The target is an HsdR family type I site-specific deoxyribonuclease from Nezavisimistyvirus, possibly a single domain of it.

Target sequence: MRSLKEITILTQQVHDKMHYLSPVADSARLAELRREENALHNEKTRVLYRLNQTYGQKYYGWAKQLQAELVEKFAGCPIDTMTEAAIGNHIQRYVFELAARDEIHSAEDAESLAVVFTESITLNGGREV

Starting minibinder sequence: MKRKKFLKIFKELAEKYKDDEDMMQELYSVHFFVVADGNLSEKEVLELFKEAFEKYKEKQAKK

This is the structural model for those sequences.
Amino acid sequence: MRSLKEITILTQQVHDKMHYLSPVADSARLAELRREENALHNEKTRVLYRLNQTYGQKYYGWAKQLQAELVEKFAGCPIDTMTEAAIGNHIQRYVFELAARDEIHSAEDAESLAVVFTESITLNGGREV
Amino acid sequence: MKRKKFLKIFKELAEKYKDDEDMMQELYSVHFFVVADGNLSEKEVLELFKEAFEKYKEKQAKK
């Protein structure tokens, strides 16, 4: 089963291909791409249900700790590309450490949880989980 | 559901239950799905909240 990171990349590639197509002139190609999009969405949903079953009772504690670390480390930093990259690097290190302690059971799960934490920060304007 | 609307609802519930770890755990399970999927309808998000409250009630009944 693919990680959320790979599924997200593939989904974006499908959306990029669709962006320049005409619903009249390219209807068959668009239908094919929408079937692929739906298959990727279904796969994403299956991964999320599995991750929630495995880690759902620990997610709150991890999110709370990560939020505290990001606030402490990046307080006063501007919202810019360098700070965003540094936050991303911190999230990657955090999930890697959880995996090293056997709290996350695979590299694929660590990649997937890093996607979840990164999306949460994007949704909350850059520093909240 | 619009992400801003979800965040408003989530933050209101999280503040209401901030001292209740069992409820916070269930609320963060909903947050997990909504954040990671990005394409959930308002109906789907509200069903996830309903499921979270049902799981919370089950936890309270075991005490």

Nothing here is measured in the lab: the structures are computed, and each outcome is a prediction model's judgment of the interface.

## Variant 1: Ala36Leu and Lys59Phe

With Ala36Leu in the binder's second helix and Lys59Phe in its third, the variant scores below the starting design, which remains the running best. Both mutations add hydrophobic bulk, but the model cannot place either design on the target with confidence, so no contacts explain the drop.

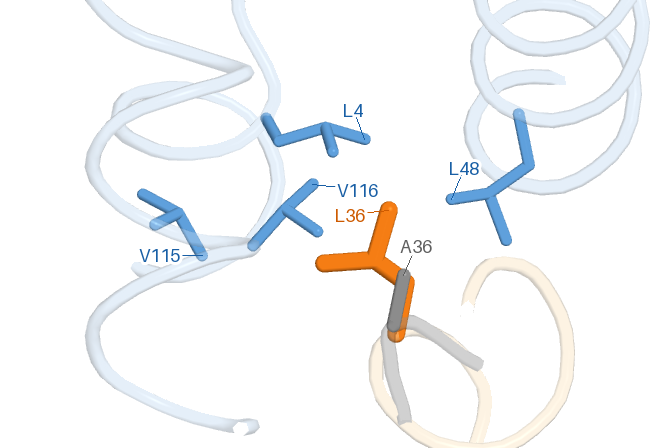
Ala36Leu is shown with target Leu4, Leu48, Val115 and Val116, with the old side chain gray, the new one orange and the target's residues blue. The close-ups each come from a single predicted structure, whose polar contacts are dashed; a bond that most other predictions lack is treated as absent in the text.

## Variant 2: Arg3Val and Phe33Asp

Pairing Arg3Val in the binder's first helix with Phe33Asp in the second gives a score below the running best. One removes a positive charge, and the other trades an aromatic ring for a negative charge. Docking stays uncertain, and the two effects cannot be separated.

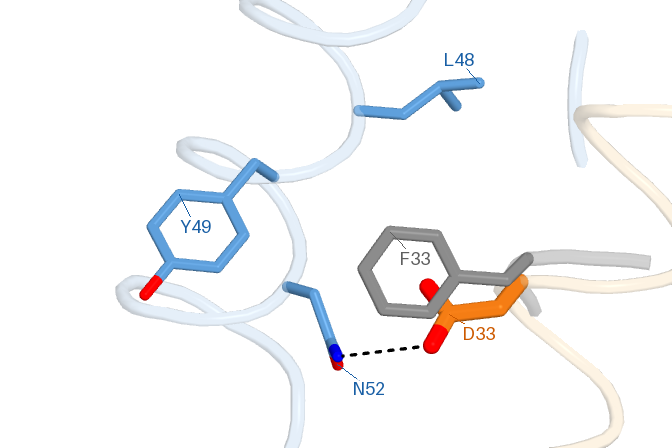
Phe33Asp is shown with target Leu48, Tyr49 and Asn52.

## Variant 3: Arg3Met and Leu7Ile

Arg3Met and Leu7Ile, a turn apart in the binder's first helix, score about level with the running best. Losing a charge and moving a side-chain branch produce no reliable binding arrangement, and the starting design is retained.

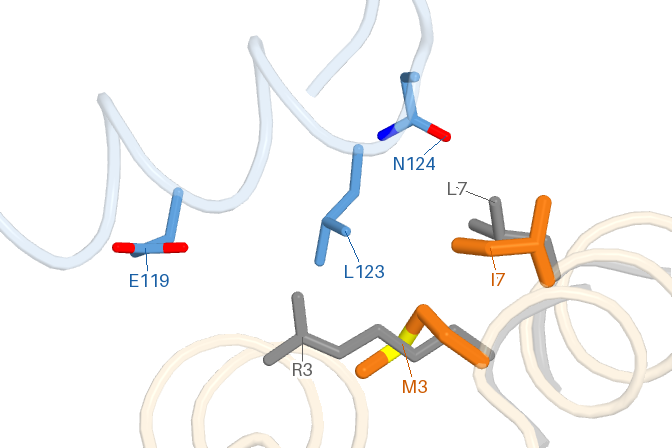
Leu7Ile and Arg3Met are shown with target Glu119, Leu123 and Asn124.

## Variant 4: Phe32Thr and Ala36Ile

The variant carrying Phe32Thr and Ala36Ile scores below the running best. Both new side chains branch at the beta carbon, which tends to suit a helix less well than the residues they replace. That is only a possible cost, since there is still no dependable interface to inspect.

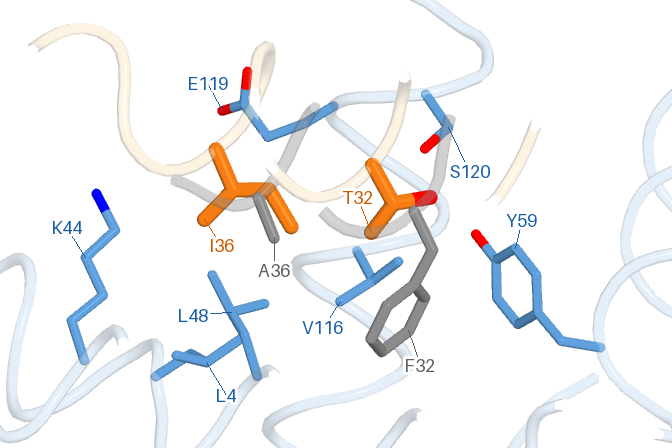
Phe32Thr and Ala36Ile are shown with target residues including Leu48, Tyr59 and Val116.

## Variant 5: Gln25Trp and Ser29Trp

Introducing Gln25Trp and Ser29Trp leaves the design scoring below the running best. Two large rings now sit on neighboring turns of the binder's second helix, yet the complex remains uncertain. Extra aromatic surface helps only where the target has room for it.

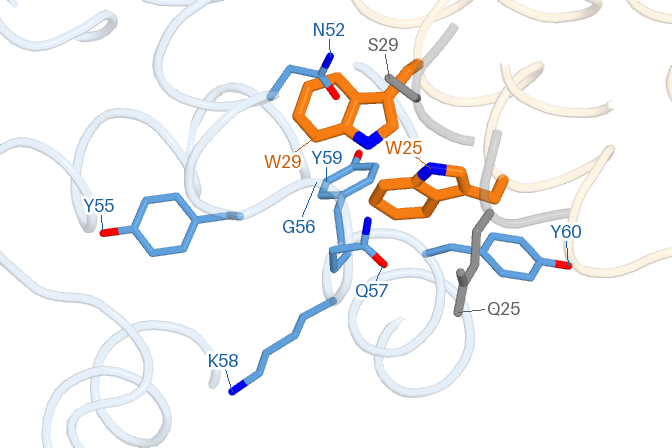
Gln25Trp and Ser29Trp are shown with target residues including Asn52, Gly56, Gln57 and Tyr60.

## Variant 6: Gln25Tyr

Gln25Tyr on its own also scores below the running best. With just one mutation, the loss can be assigned to tyrosine at binder position 25, although the model offers no trustworthy contacts to say why. The starting design still stands.

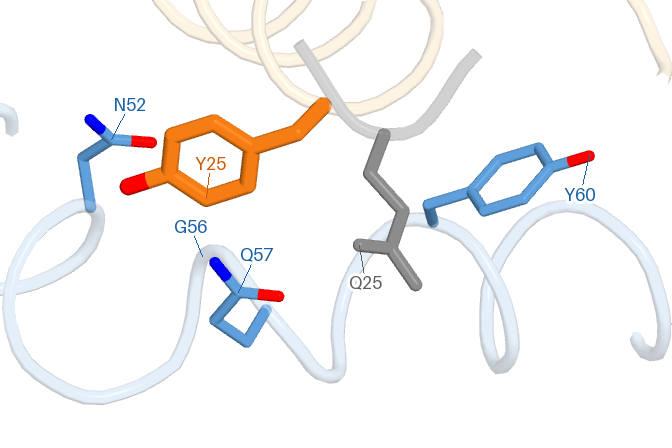
Gln25Tyr is shown with target Asn52, Gly56, Gln57 and Tyr60.

## Variant 7: Gln25Val and Val35Trp

Together, Gln25Val and Val35Trp score above the starting design and become the running best. The model now docks the binder with confidence. Binder Val25 rests against target Gln57 and Tyr60. Further along the same helix, Trp35 lies against target Glu119 and Ser120 and hydrogen bonds to the Glu119 backbone.

Valine plausibly offers a compact nonpolar surface to the tyrosine ring, while tryptophan supplies both a broad face and a hydrogen bond donor. This comparison cannot say which matters more. Both are carried forward.

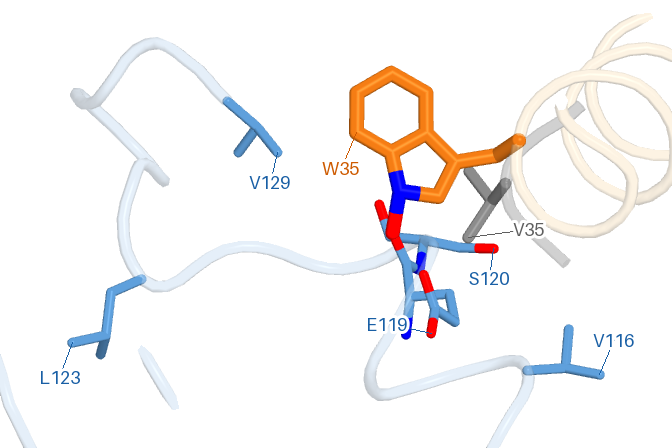
Val35Trp is shown with target residues including Glu119, Ser120 and Leu123.

## Variant 8: Phe32Lys and Asp37Leu

Phe32Lys with Asp37Leu scores far below the running best, and the docking becomes unreliable. Before mutation, binder Phe32 nestles among target Leu48, Leu51, Asn52, Tyr59, Leu113 and Val116, whereas Asp37 only grazes target His41, Lys44, Thr45 and Leu48. Putting a charge into the largely hydrophobic site of Phe32 is the likelier problem, but Leu37 may contribute.

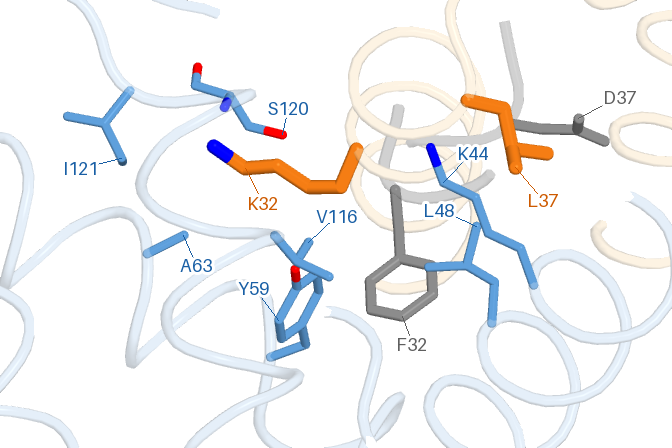
Phe32Lys and Asp37Leu are shown with target residues including Lys44, Leu48, Tyr59 and Val116.

## Variant 9: Met24Gln

The single mutation Met24Gln scores below the running best. Binder Met24 leans on target Tyr60, and with glutamine there the complex is no longer confidently placed. The two side chains are similar in length, which suggests that the ring prefers methionine's nonpolar thioether to a polar amide.

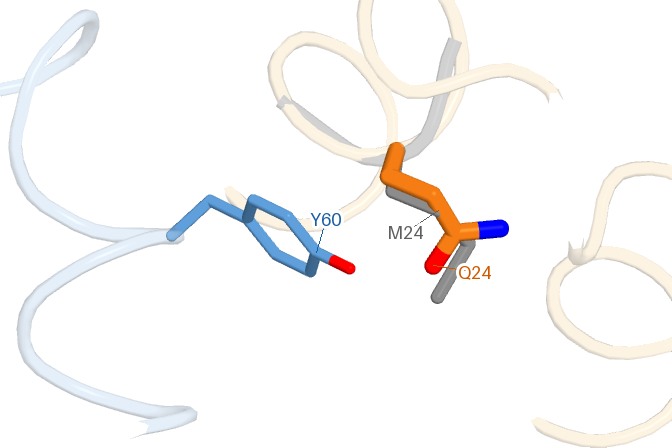
Met24Gln is shown with target Tyr60.

## Variant 10: Glu21Gln

Changing the binder by Glu21Gln brings its score below the running best. Glu21 also touches target Tyr60, and the glutamine variant lacks a dependable docked position. Shape is nearly conserved, so the negative charge may matter, though the contacts reveal no salt bridge to account for it.

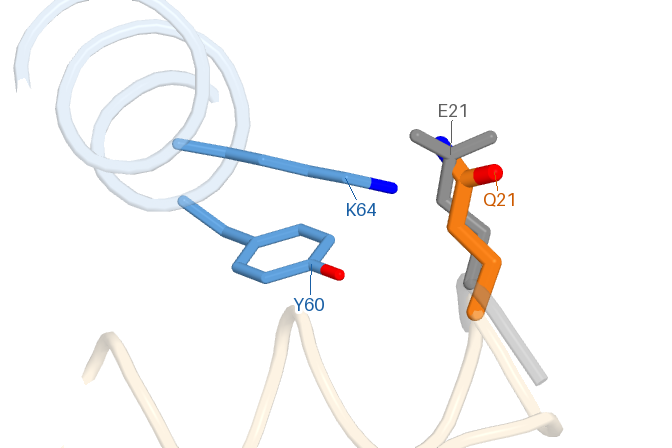
Glu21Gln is shown with target Tyr60 and Lys64.

## Variant 11: Glu21Tyr and Ser29His

Glu21Tyr combined with Ser29His scores below the running best, with no reliable placement. The variant gives up both the glutamate beside target Tyr60 and the serine that hydrogen bonds to target Asn52. Histidine may be too large for the serine's spot, but losing Glu21 is already costly by itself, so the cause is unresolved.

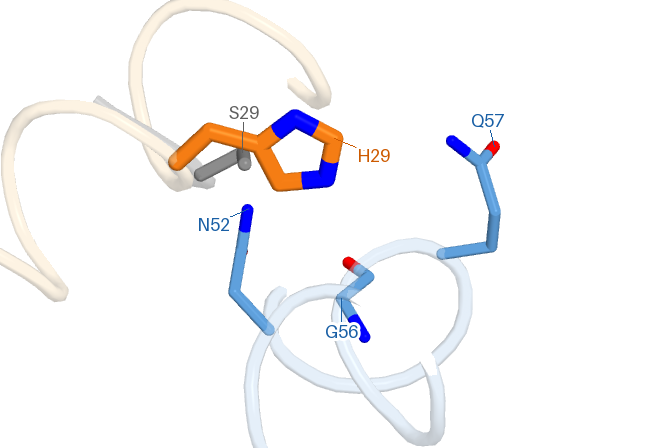
Ser29His is shown with target Asn52, Gly56 and Gln57.

## Variant 12: Asp37Asn

For Asp37Asn, the score is below the running best. Binder Asp37 sits loosely beside target His41, Lys44, Thr45 and Leu48, and confidence in the docking disappears with asparagine. Removing the charge at the same size evidently does not help, and such light contacts do not explain the loss.

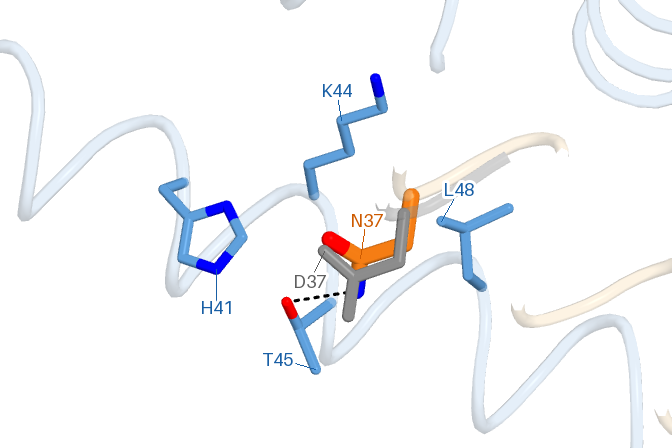
Asp37Asn is shown with target His41, Lys44, Thr45 and Leu48.

## Variant 13: Arg3Lys and Trp35Val

Arg3Lys, together with the reversion Trp35Val, scores above the running best and takes its place. Where binder Arg3 just brushes target Glu119, Lys3 lies against target Leu123, probably using the hydrocarbon part of its chain. Binder Leu7 now reaches Leu123 too. Val35 keeps the packing against target Glu119 and Ser120 but cannot make tryptophan's hydrogen bond.

The gain belongs to the pair, but it shows that a confident interface does not require Trp35. The design now differs from the start only by Arg3Lys and Gln25Val.

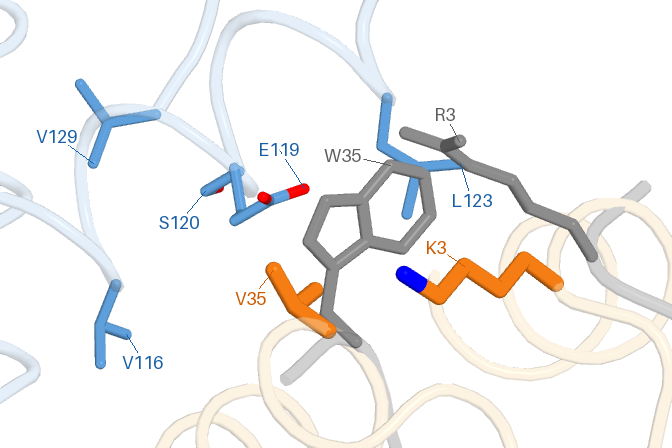
Trp35Val and Arg3Lys are shown with target residues including Glu119, Ser120 and Leu123.

## Variant 14: Val25Phe

With Val25Phe, the design scores far below the running best. Binder Val25 fits against target Gln57 and Tyr60, while the phenylalanine variant cannot be docked with confidence. Both residues are hydrophobic, so size or shape is the likely issue, in keeping with the earlier tyrosine and tryptophan variants.

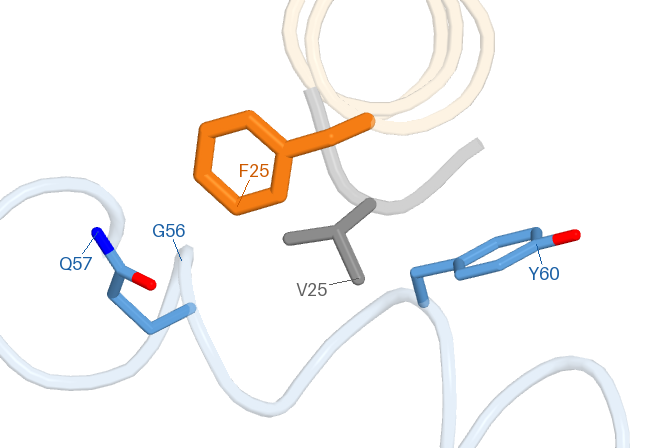
Val25Phe is shown with target Gly56, Gln57 and Tyr60.

## Variant 15: Glu21Leu and Ala36Leu

The combination of Glu21Leu and Ala36Leu scores far below the running best and leaves the complex uncertain. Binder Ala36 touches target Leu48, and its backbone hydrogen bonds to target Lys44. Such a close approach may leave little room for leucine. Every variant enlarging Ala36 has lost ground, but always with a second mutation, here the removal of Glu21 from beside target Tyr60.

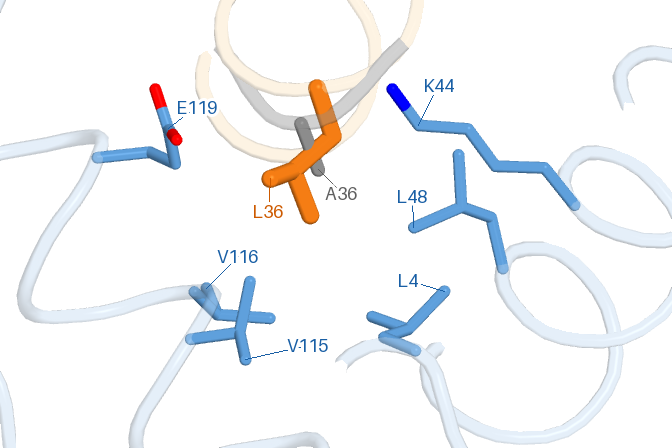
Ala36Leu is shown with target residues including Lys44, Leu48 and Val116.

## Variant 16: Tyr28Leu and Phe32Tyr

Tyr28Leu and Phe32Tyr yield a score far below the running best, and no trustworthy docking. Binder Tyr28 normally covers target Tyr59, Tyr60 and Ala63, while Phe32 meets target Leu48, Leu51, Tyr59, Leu113 and Val116. Leucine offers less flat surface at the first site, and tyrosine brings a hydroxyl into greasy surroundings at the second. Either could be responsible.

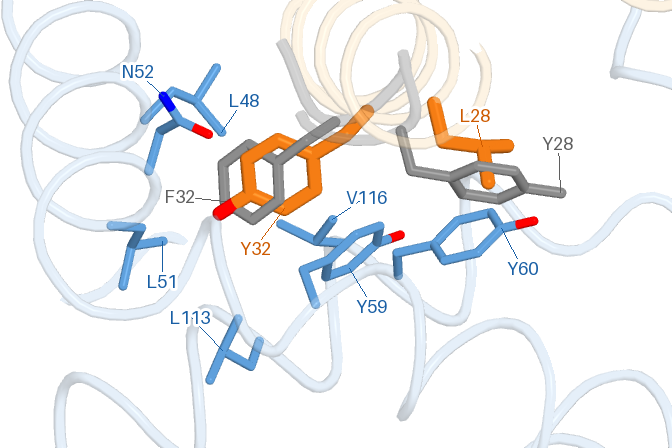
Phe32Tyr and Tyr28Leu are shown with target residues including Leu48, Tyr59, Tyr60 and Val116.

## Variant 17: Val25Tyr

Val25Tyr scores far below the running best. As with phenylalanine, replacing the valine that meets target Gln57 and Tyr60 costs the model its confidence in the complex. The ring is disfavored with or without a hydroxyl, strengthening the inference that this position has limited space.

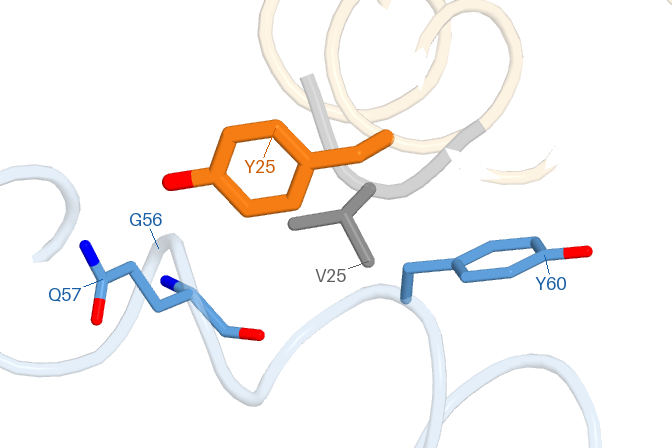
Val25Tyr is shown with target Gly56, Gln57 and Tyr60.

## Variant 18: Asp37His

Asp37His lifts the score far above the running best and is carried forward. Aspartate only skims target His41, Lys44, Thr45 and Leu48, but histidine packs against all four. It hydrogen bonds to Thr45 and to the backbone of His41, and its own backbone bonds to Lys44. Since asparagine does not help, the benefit probably comes from a ring that both fills space and carries polar atoms.

The rest of the interface adjusts. Binder Ser29 trades a hydrogen bond with target Asn52 for one with the Gly56 backbone, and binder His31 gains one with target Ser120. Binder Phe32 leaves target Leu51 and Leu113 and picks up Ala63.

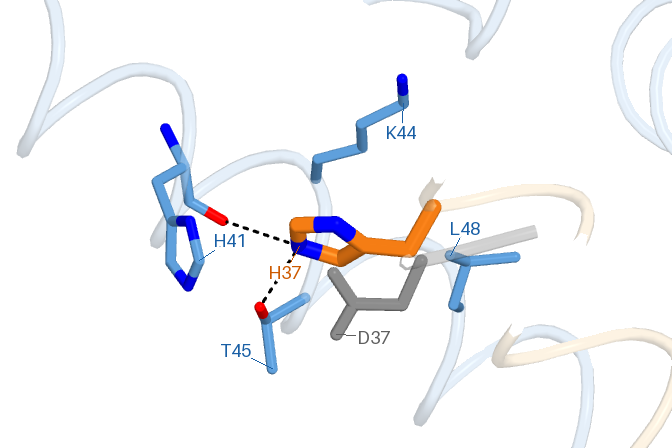
Asp37His is shown with target His41, Lys44, Thr45 and Leu48.

## Variant 19: Leu7Glu and Phe32Leu

Adding Leu7Glu and Phe32Leu gives a variant that scores far below the running best. Binder residue 7 moves from target Leu123 to Arg127. Binder Phe32 contacts target Tyr59, Ala63, Val116, Phe117, Ser120 and Val129, of which leucine keeps only Tyr59 and Val116.

Binder Tyr28 gains contact with target Tyr59, but hydrogen bonds vanish between binder His31 and target Ser120, and from binder His37 and Glu44 to target His41. An underfilled pocket may loosen the whole interface, although the charge at position 7 could share the blame. Neither mutation is kept.

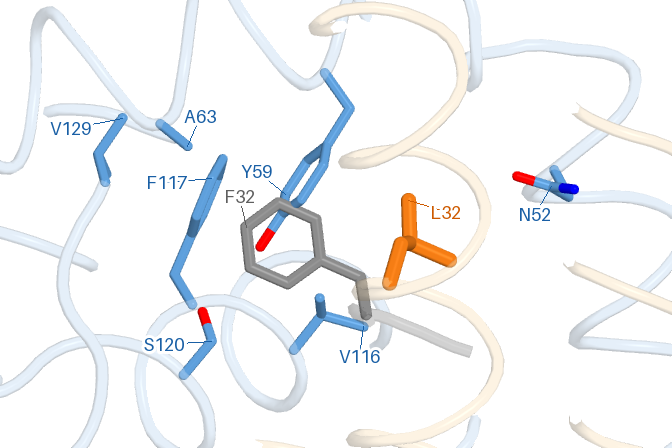
Phe32Leu is shown with target residues including Tyr59, Ala63, Val116, Phe117 and Val129.

## The resulting design

The best design overall is variant 18, which carries Arg3Lys, Gln25Val and Asp37His. It scores far above the start and has a confidently predicted interface.

Final sequence: MKKKKFLKIFKELAEKYKDDEDMMVELYSVHFFVVAHGNLSEKEVLELFKEAFEKYKEKQAKK

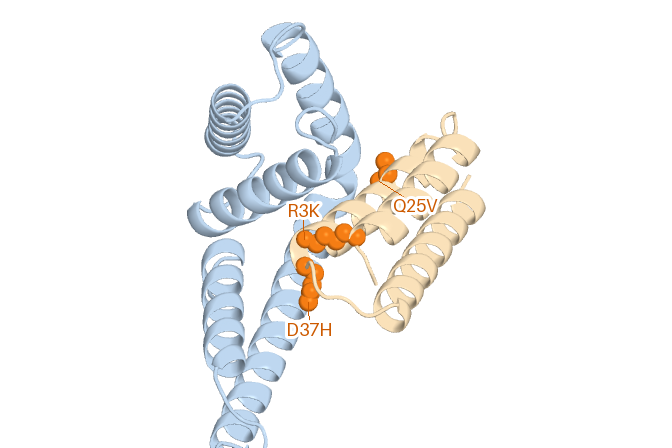
The whole final complex is shown with the target pale blue, the binder pale orange and the side chains that differ from the start as orange spheres.

## What the predictions favor

The binder's second helix carries most of the modelled interface. At its center, the predictions favor Phe32 in the hydrophobic site around target Tyr59, Val116 and Phe117. Beside it, binder Phe33 covers target Thr45, Leu48 and Tyr49, and the small Ala36 fits against target Leu48 and Val116. Variants replacing any of these score lower, though each includes a second mutation.

The clearest single gain is histidine at binder position 37, which combines packing and hydrogen bonding along target His41, Lys44 and Thr45. At the other end of the helix, target Tyr60 is met by binder Glu21, Met24, Val25 and Tyr28. Single mutations support glutamate at 21, a nonpolar chain at 24 and a compact hydrophobic residue at 25.

Around the edges, binder Lys3, Leu7 and Val35 surround target Leu123, and binder Ser29 and His31 supply hydrogen bonds. A salt bridge from binder Lys11 to target Glu128 and third-helix contacts with target His41, Tyr49 and Gln57 also appear, but no variant isolates their value.

The predictions argue against aromatic rings at binder position 25, glutamine at 21 or 24, and asparagine at 37. More tentatively, they discourage extra bulk at 29 or 36 and smaller or more polar residues at 32.